# Mutations in a helical minibinder against a Comamonadaceae transcriptional regulator

Target, a transcriptional regulator from Comamonadaceae (possibly a single domain of it): MANTPNPSFIKAISVFGSQAAMARAIGKPAQLINQIKQGERPMPDSWAPLIEEKTAALGSTVFCEALAPAVNWGYLRRAGQALLQRNPAPELAQPTPVGEEVRHG

Starting binder, 78 residues: SEEEIEELLEIAAEVLESPSIEKLREAMKRFRRAIKRLEKELKEGELSEEERQKIESFLAKLYYYLVLMRREYRRRRR

The predicted pose of the binder on its target:
Amino acid sequence: MANTPNPSFIKAISVFGSQAAMARAIGKPAQLINQIKQGERPMPDSWAPLIEEKTAALGSTVFCEALAPAVNWGYLRRAGQALLQRNPAPELAQPTPVGEEVRHG
Amino acid sequence: SEEEIEELLEIAAEVLESPSIEKLREAMKRFRRAIKRLEKELKEGELSEEERQKIESFLAKLYYYLVLMRREYRRRRR
């Protein structure tokens, strides 16, 4: 069936300045970006973190929640924040040695 | 595979809690390789809709943590 282009994706193209600029910034083919803009295919949900990162670096963030609303980004953000807070980036502090063996199971 | 993805997520958790910038760089490289492999599978695959959605879900997690690791990498180099 026909795909409706996500308005937030269109906004992201504008933030990058062009489809070509966006393609270089997120490492994706410009042809795919054009197809998504035209509604010929949906934006893959997995692109959202890259777009958010790169638009944030340009000073005009387009968020994952707007780009891929079906994904539970809140869960991922909470899990990621918890990991960073357990090591709040004191370069001099090492509370636990690295190198313990990890096994699946 | 699911087992490989779970291992990668455990590695991301370990390196984000670790002071080792070298282990963080190594983990980021592993994530990029896994992402490239999964994206190739989506492009070339004769996958069921269920398999396709599962791979997309894995990719979303991998990209999210890759971005988080890049952010942490930049903080540690300062």

The site lay mainly on target helices, spanning D45 to K54 and W73 to L84, with K28 in a nearby loop. The starting binder met it chiefly through helix 3, using A60, Y63, Y64, V67, L68 and R70. Binder helix 1 lay against target L83 and R86, and E39 in binder helix 2 paired with target K28.

All structures were predicted, and every effect reported here rests on a prediction model's score for the interface, with nothing measured. Each round mutated the template, meaning the best binder so far, and was compared with it.

## Round 1: E17L and Y63H

E17L with Y63H was far inferior by the score, and the complex could not be modelled reliably. Binder E17 had formed a salt bridge with target R86, which leucine cannot make. Binder Y63 had hydrogen-bonded to target K28 while covering S46, P49 and L50, a span that histidine may be too short to reproduce. Either mutation could have been responsible.

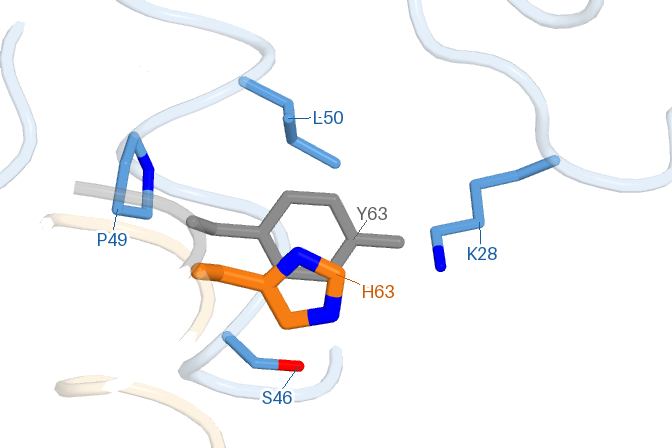
Y63H near target K28, S46, P49 and L50, with the old side chain gray, the new one orange and target residues blue. The close-ups each come from a single predicted structure, whose polar contacts are dashed; the description keeps to bonds found in a majority of the models.

## Round 2: E10I

E10I was computed to be unfavorable. In helix 1, isoleucine made a nonpolar contact with target L83 where glutamate had no steady partner. However, the binder shifted, separating its E17 from target R86 and its V67 from target L50. These losses apparently outweighed the new contact.

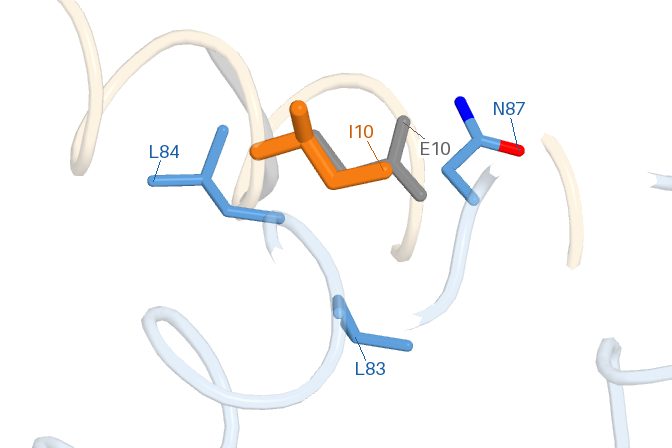
E10I near target L83, L84 and N87, with the old binder laid onto the new pose.

## Round 3: E56R and R70Q

The score placed E56R with R70Q far below the template, and the binder's position became uncertain. Binder E56 had only grazed target P44, D45 and S46. Binder R70 had formed a salt bridge with target E53, despite the like charge of nearby K54. Neutral glutamine cannot keep that bridge, a plausible cost, although the charge reversal at 56 may also have contributed.

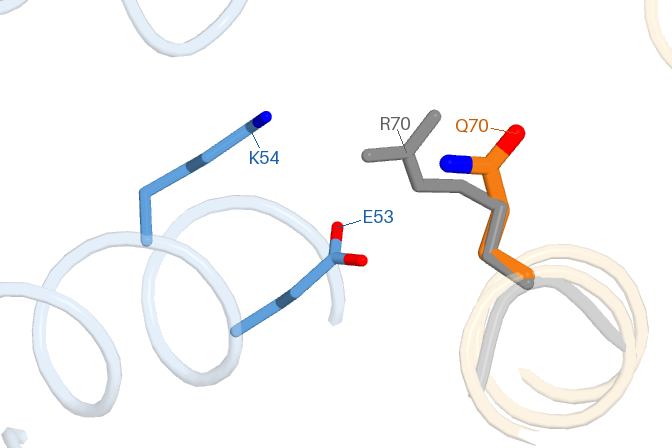
R70Q near target E53 and K54, with the variant laid onto the earlier design's pose.

## Round 4: L16I and V67I

Together, L16I and V67I were computed to be strongly unfavorable, leaving no dependable binding arrangement. Binder L16 had rested against target L83, and binder V67 against target P49, L50 and E53. Both positions stayed hydrophobic, which suggests that shape mattered at one or both: isoleucine branches nearer the backbone than leucine and is larger than valine.

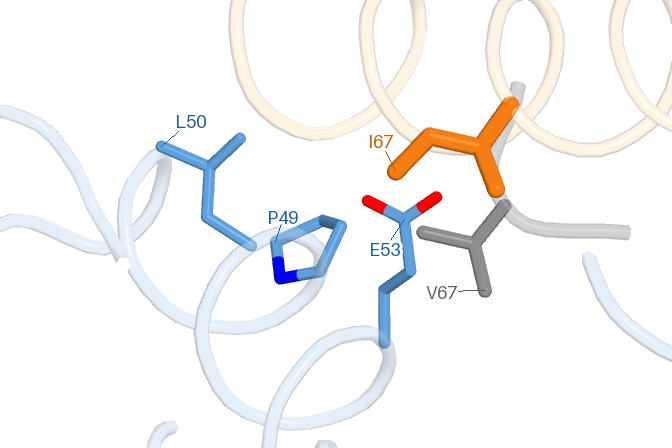
V67I beside target P49, L50 and E53.

## Round 5: Y64F

Y64F was superior by the score and became the template. Phenylalanine kept the tyrosine's contacts with target P49, W73, L76 and R77, while binder E56 gained a hydrogen bond to target S46. The tyrosine hydroxyl had no evident hydrogen-bond partner on the target, so removing it may have spared the cost of burying a polar group in a largely nonpolar pocket.

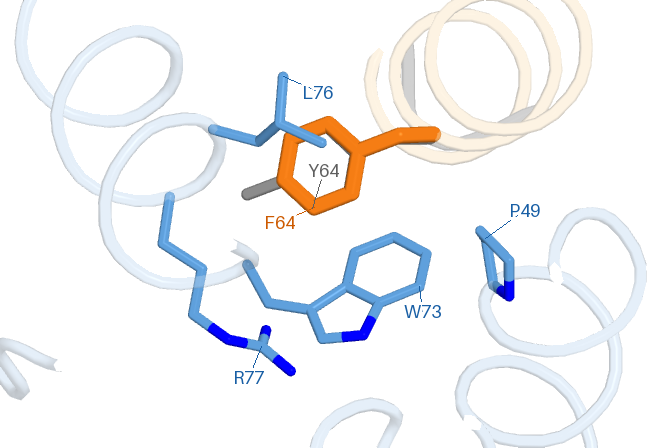
Y64F among target P49, W73, L76 and R77.

## Round 6: F64Q and R75N

Combining F64Q and R75N gave a far inferior score and no trustworthy model of the complex. Binder R75 had merely brushed target A89, whereas binder F64 had occupied the pocket formed by target P49, W73, L76 and R77. Replacing that ring with a polar amide was the likelier cause, though it was not tested alone.

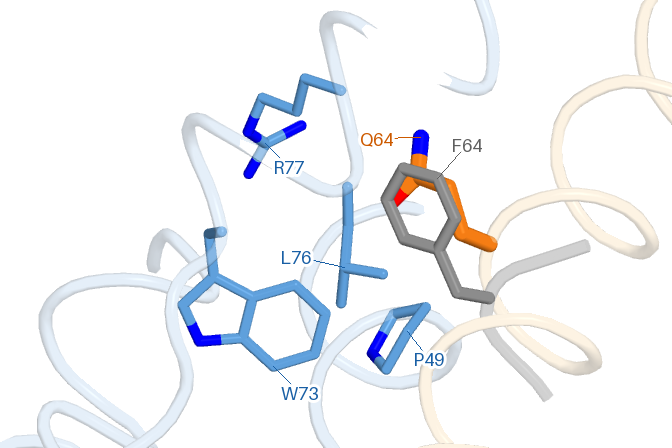
F64Q among target P49, W73, L76 and R77.

## Round 7: Y65W

Y65W was computed to be favorable and was carried forward alongside F64. In helix 3, tyrosine had only skimmed target L76, A79, G80 and L83, but tryptophan settled against the last three. Its broader ring probably suited the flat surface left by the small alanine and glycine. The gain came despite loss of the hydrogen bond between binder E56 and target S46.

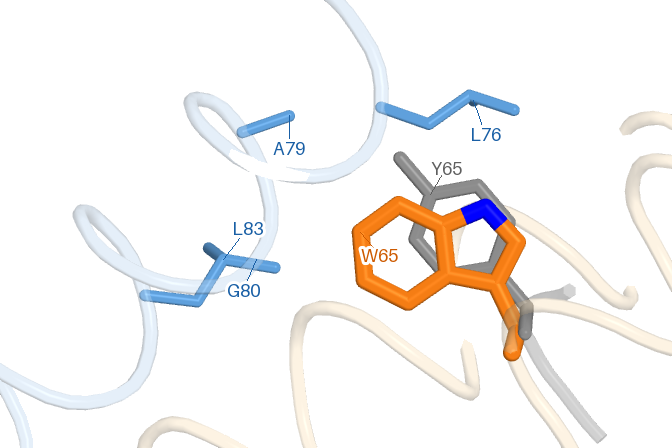
Y65W beside target L76, A79, G80 and L83.

## Round 8: L68Q

By the score, L68Q was inferior to the template. Leucine had covered target G80, whereas glutamine found no stable contact, and binder E72 also parted from target L84. Glycine leaves the helix surface exposed to close packing, which a nonpolar side chain probably supplied better than a water-seeking amide.

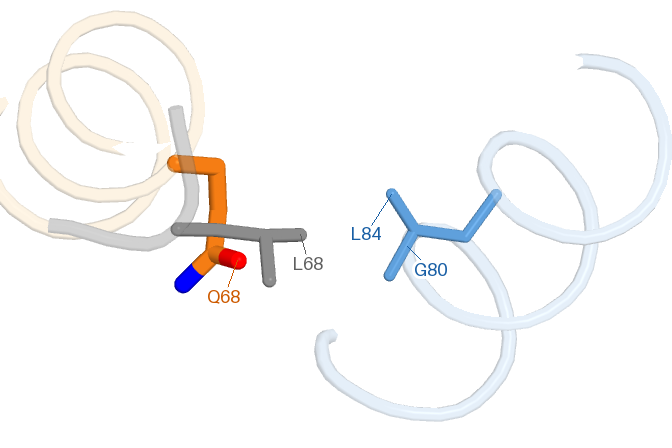
L68Q near target G80 and L84.

## Round 9: E17R and A60V

The pair E17R and A60V was superior by the score, and both entered the template. Binder A60 had touched only target S46, while valine also reached D45 and W73. Binder E17 had contacted target L83 and formed a salt bridge with R86, but arginine kept just a marginal contact with L83. Better filling at position 60 was a plausible source of the gain, although neither mutation was isolated. The R86 bridge was evidently dispensable in this combination.

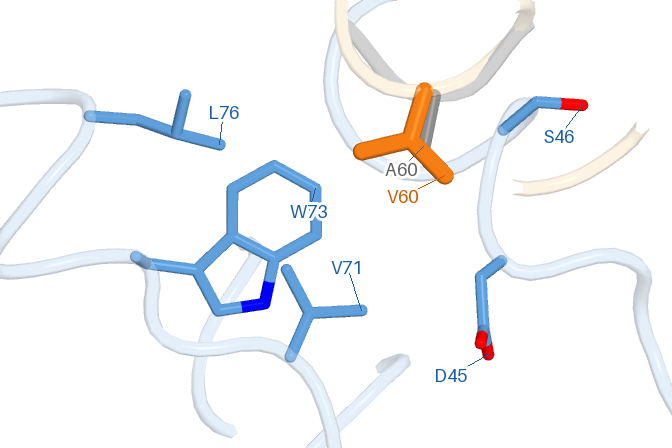
A60V near target D45, S46, V71, W73 and L76.

## Round 10: L59S

L59S was computed to be unfavorable. Both side chains lay at the fringe of target S46, and binder L16 even gained a backbone hydrogen bond to target N87, so the contacts did not explain the decline. Serine favors helices less than leucine and may have weakened binder helix 3.

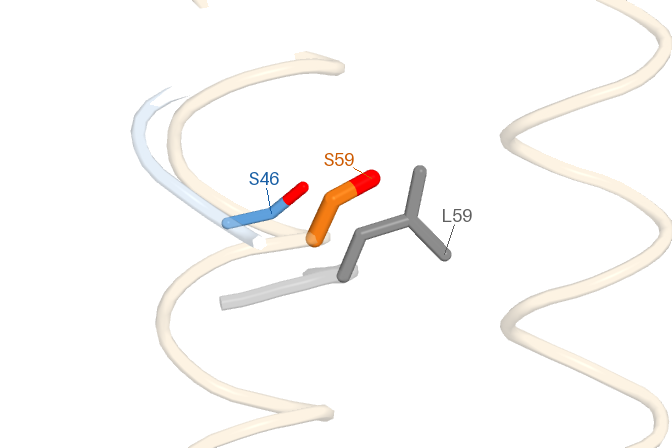
L59S beside target S46.

## Round 11: R17M

R17M was about equivalent by the score, so arginine stayed. Methionine lay against target L83 and P90, where arginine had scarcely reached L83. Extra nonpolar contact at this edge of the site thus brought no evident benefit.

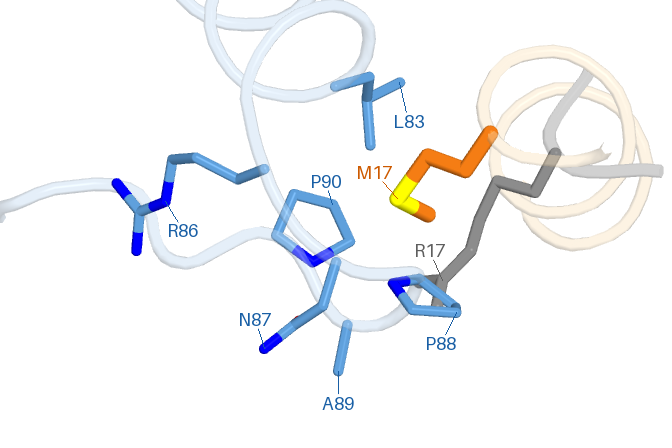
R17M near target L83 and residues R86 to P90.

## Round 12: L16Q and Y63M

Paired, L16Q and Y63M were far inferior by the score. Binder position 16, by now against target L84, kept that contact as glutamine. Methionine at 63 still touched target S46 and L50 but lost P49 and the hydrogen bond to K28. The binder shifted, detaching its W65, V67 and L68 from target A79, L50 and G80, respectively. The tyrosine may have helped seat helix 3, although L16Q could share the blame.

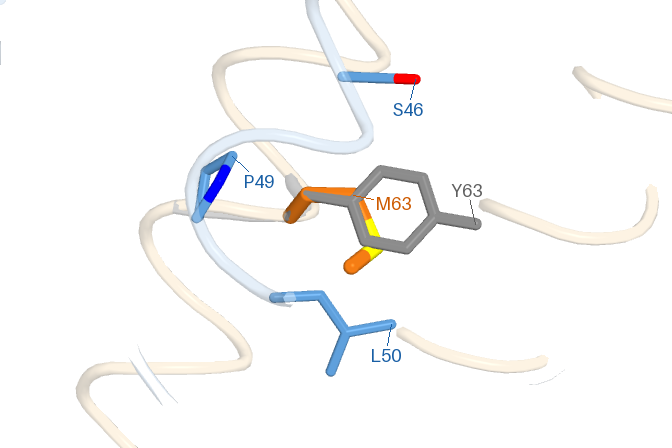
Y63M near target S46, P49 and L50, with the old binder laid onto the new pose.

## Round 13: V60F

V60F alone was computed to be strongly unfavorable, and the binder could no longer be placed with confidence. Valine had fitted against target D45, S46 and W73. Since alanine had also been accommodated there, the likely explanation was a space too small for a phenyl ring.

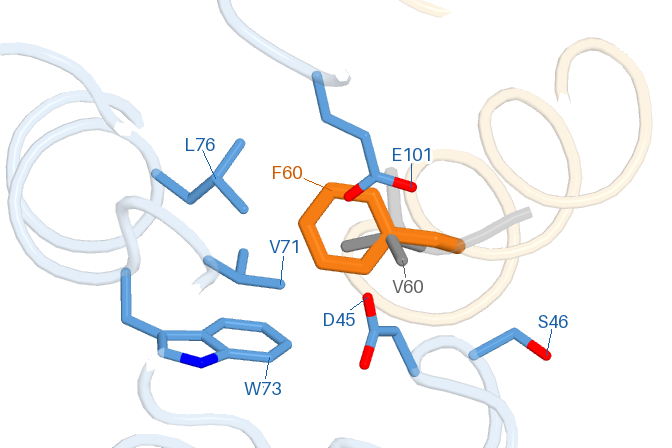
V60F near target D45, S46, V71, W73 and L76.

## Round 14: E39T and W65E

E39T with W65E gave an inferior score. Threonine at 39 lost the salt bridge to target K28. Glutamate at 65 gave up the tryptophan's coverage of target A79 and G80 and hardly reached L83, while binder L68 lost target L84. A charged group seemed ill-suited to that nonpolar patch, but its cost could not be separated from that of the missing bridge.

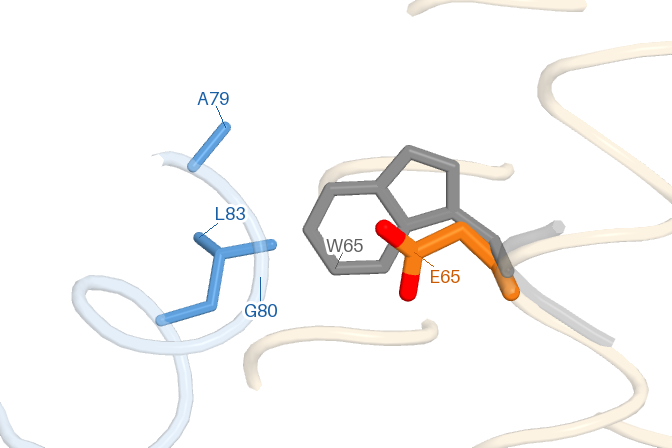
W65E beside target A79, G80 and L83.

## Round 15: Y63R

The score ranked Y63R as far inferior. Arginine hydrogen-bonded to the backbone of target S46, but lost the tyrosine's packing against S46, P49 and L50 and put a positive charge near target K28 in place of a hydrogen bond. Binder V67 also lost target L50. This single mutation showed that position 63 mattered in itself. As with histidine and methionine, the likely deficit was a ring that could cover this surface while reaching K28, here compounded by repulsion.

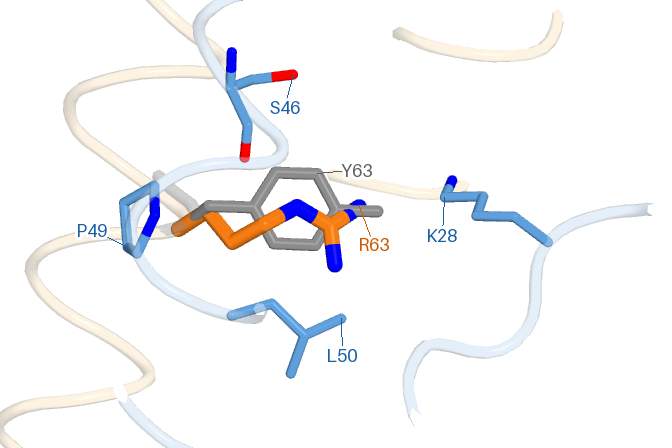
Y63R near target K28, S46, P49 and L50.

## Round 16: R70Y

R70Y was computed to be unfavorable. Tyrosine replaced the salt bridge to target E53 with packing and hydrogen-bonded to target K54, while binder R71 took up a bridge to E53. The binder nevertheless moved, and its Y63, W65 and L68 lost target L50, A79 and G80, respectively. Relieving the like-charge pairing with K54 apparently did not repay the disturbed packing.

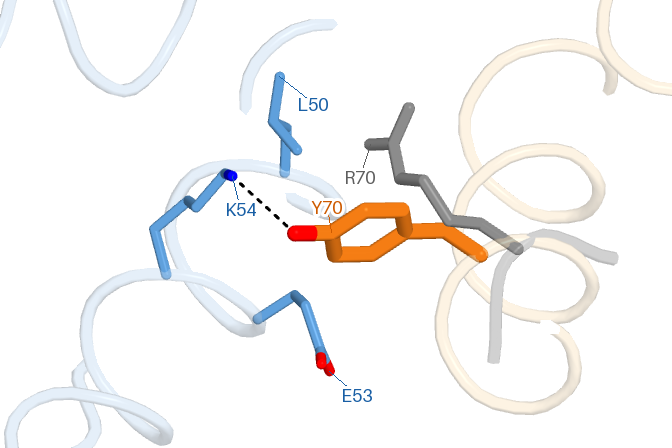
R70Y near target L50, E53 and K54.

## Round 17: L16E and L59Y

With L16E and L59Y, the binder was far inferior by the score and had no well-defined placement. Glutamate introduced a charge where binder L16 had met nonpolar target L84, and tyrosine added bulk where binder L59 had grazed target S46. Either could have disrupted the fit.

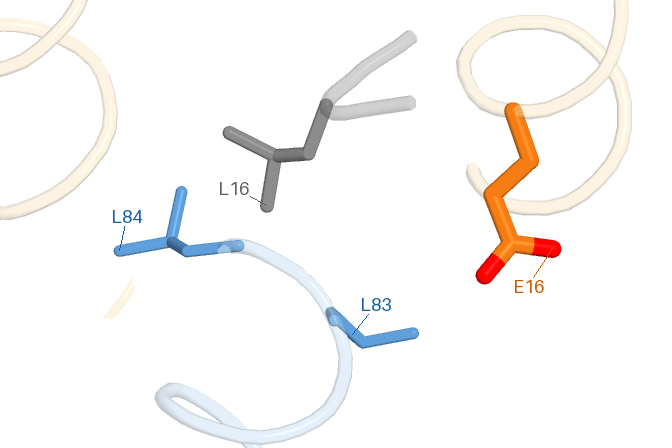
L16E near target L83 and L84, with the variant laid onto the earlier design's pose.

## Round 18: E56H

E56H was computed to be roughly neutral and was not retained. Neither side chain held a steady target contact, consistent with a peripheral position. Binder Y63 lost its contact with target P49 without an appreciable penalty.

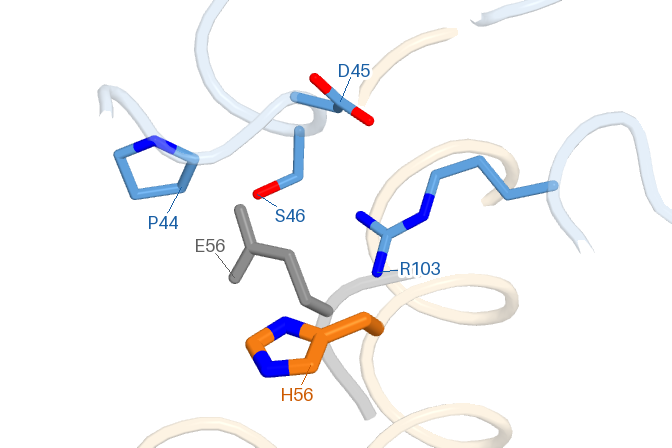
E56H near target P44, D45, S46 and R103.

## Round 19: V67E and R74W

V67E with R74W was computed to be strongly unfavorable. Glutamate at 67 still met target P49 and L50 but no longer E53, and tryptophan at 74 lost the arginine's salt bridge to E53 without finding another partner. Binder Y63, W65 and L68 also lost target L50, A79 and G80, respectively. Adding an acid and removing a base near E53 probably made this region less complementary, though their shares were unresolved.

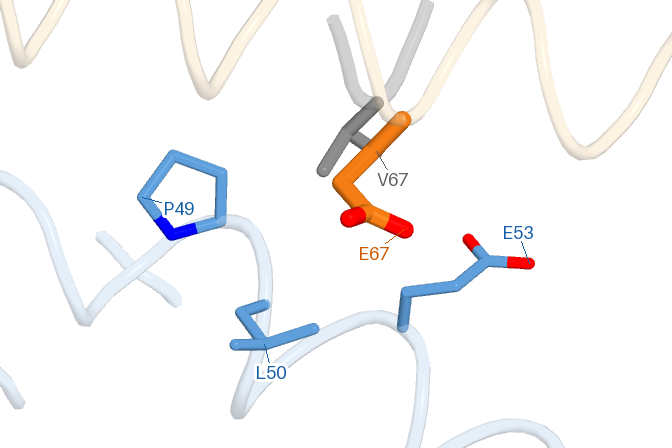
V67E beside target P49, L50 and E53.

## The best design and what the target favors

The best design was the template from round 9, carrying E17R, A60V, Y64F and Y65W. It was far superior to the start by the score, and its interface was predicted with confidence.

Final binder: SEEEIEELLEIAAEVLRSPSIEKLREAMKRFRRAIKRLEKELKEGELSEEERQKIESFLVKLYFWLVLMRREYRRRRR

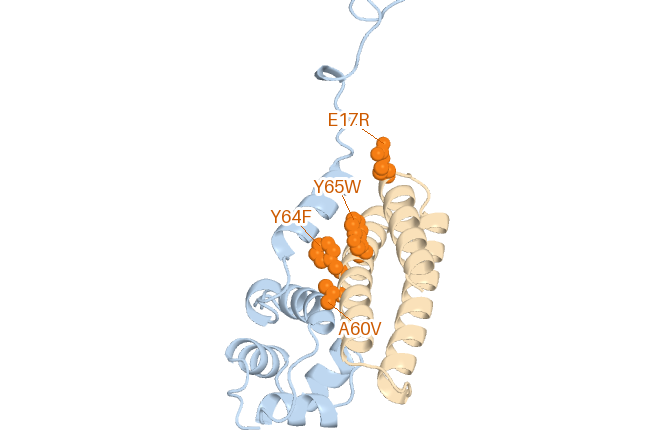
The final complex, with the target pale blue, the binder pale orange and side chains that differ from the start as orange spheres.

The predictions favored a closely fitted, mostly nonpolar face on binder helix 3. Tyrosine at 63 covered target S46, P49 and L50 while hydrogen-bonding to K28. Phenylalanine at 64 suited the pocket by target W73, L76 and R77, and tryptophan at 65 spread over A79, G80 and L83. Leucine at 68 covered target G80 and L84, and position 60 accommodated a small side chain such as valine beside W73.

Around this core, binder R70 and R74 paired with target E53, and binder E39 with target K28. Binder V67 met target P49, L50 and E53, while binder A13 and L16 lay against target L83 and L84. The evidence for keeping L16, E39, V67 and R74 came only from paired mutations. Positions 17 and 56 each tolerated the single substitution tried.

The predictions argued against a large ring at 60, a positive charge at 63, a polar amide at 68, tyrosine at 70 and serine at 59. Less certainly, they disfavored polar or charged groups at 16, 64, 65 and 67. New contacts at the edges, as with isoleucine at 10, did not improve the predicted interface when they came at the expense of packing along helix 3.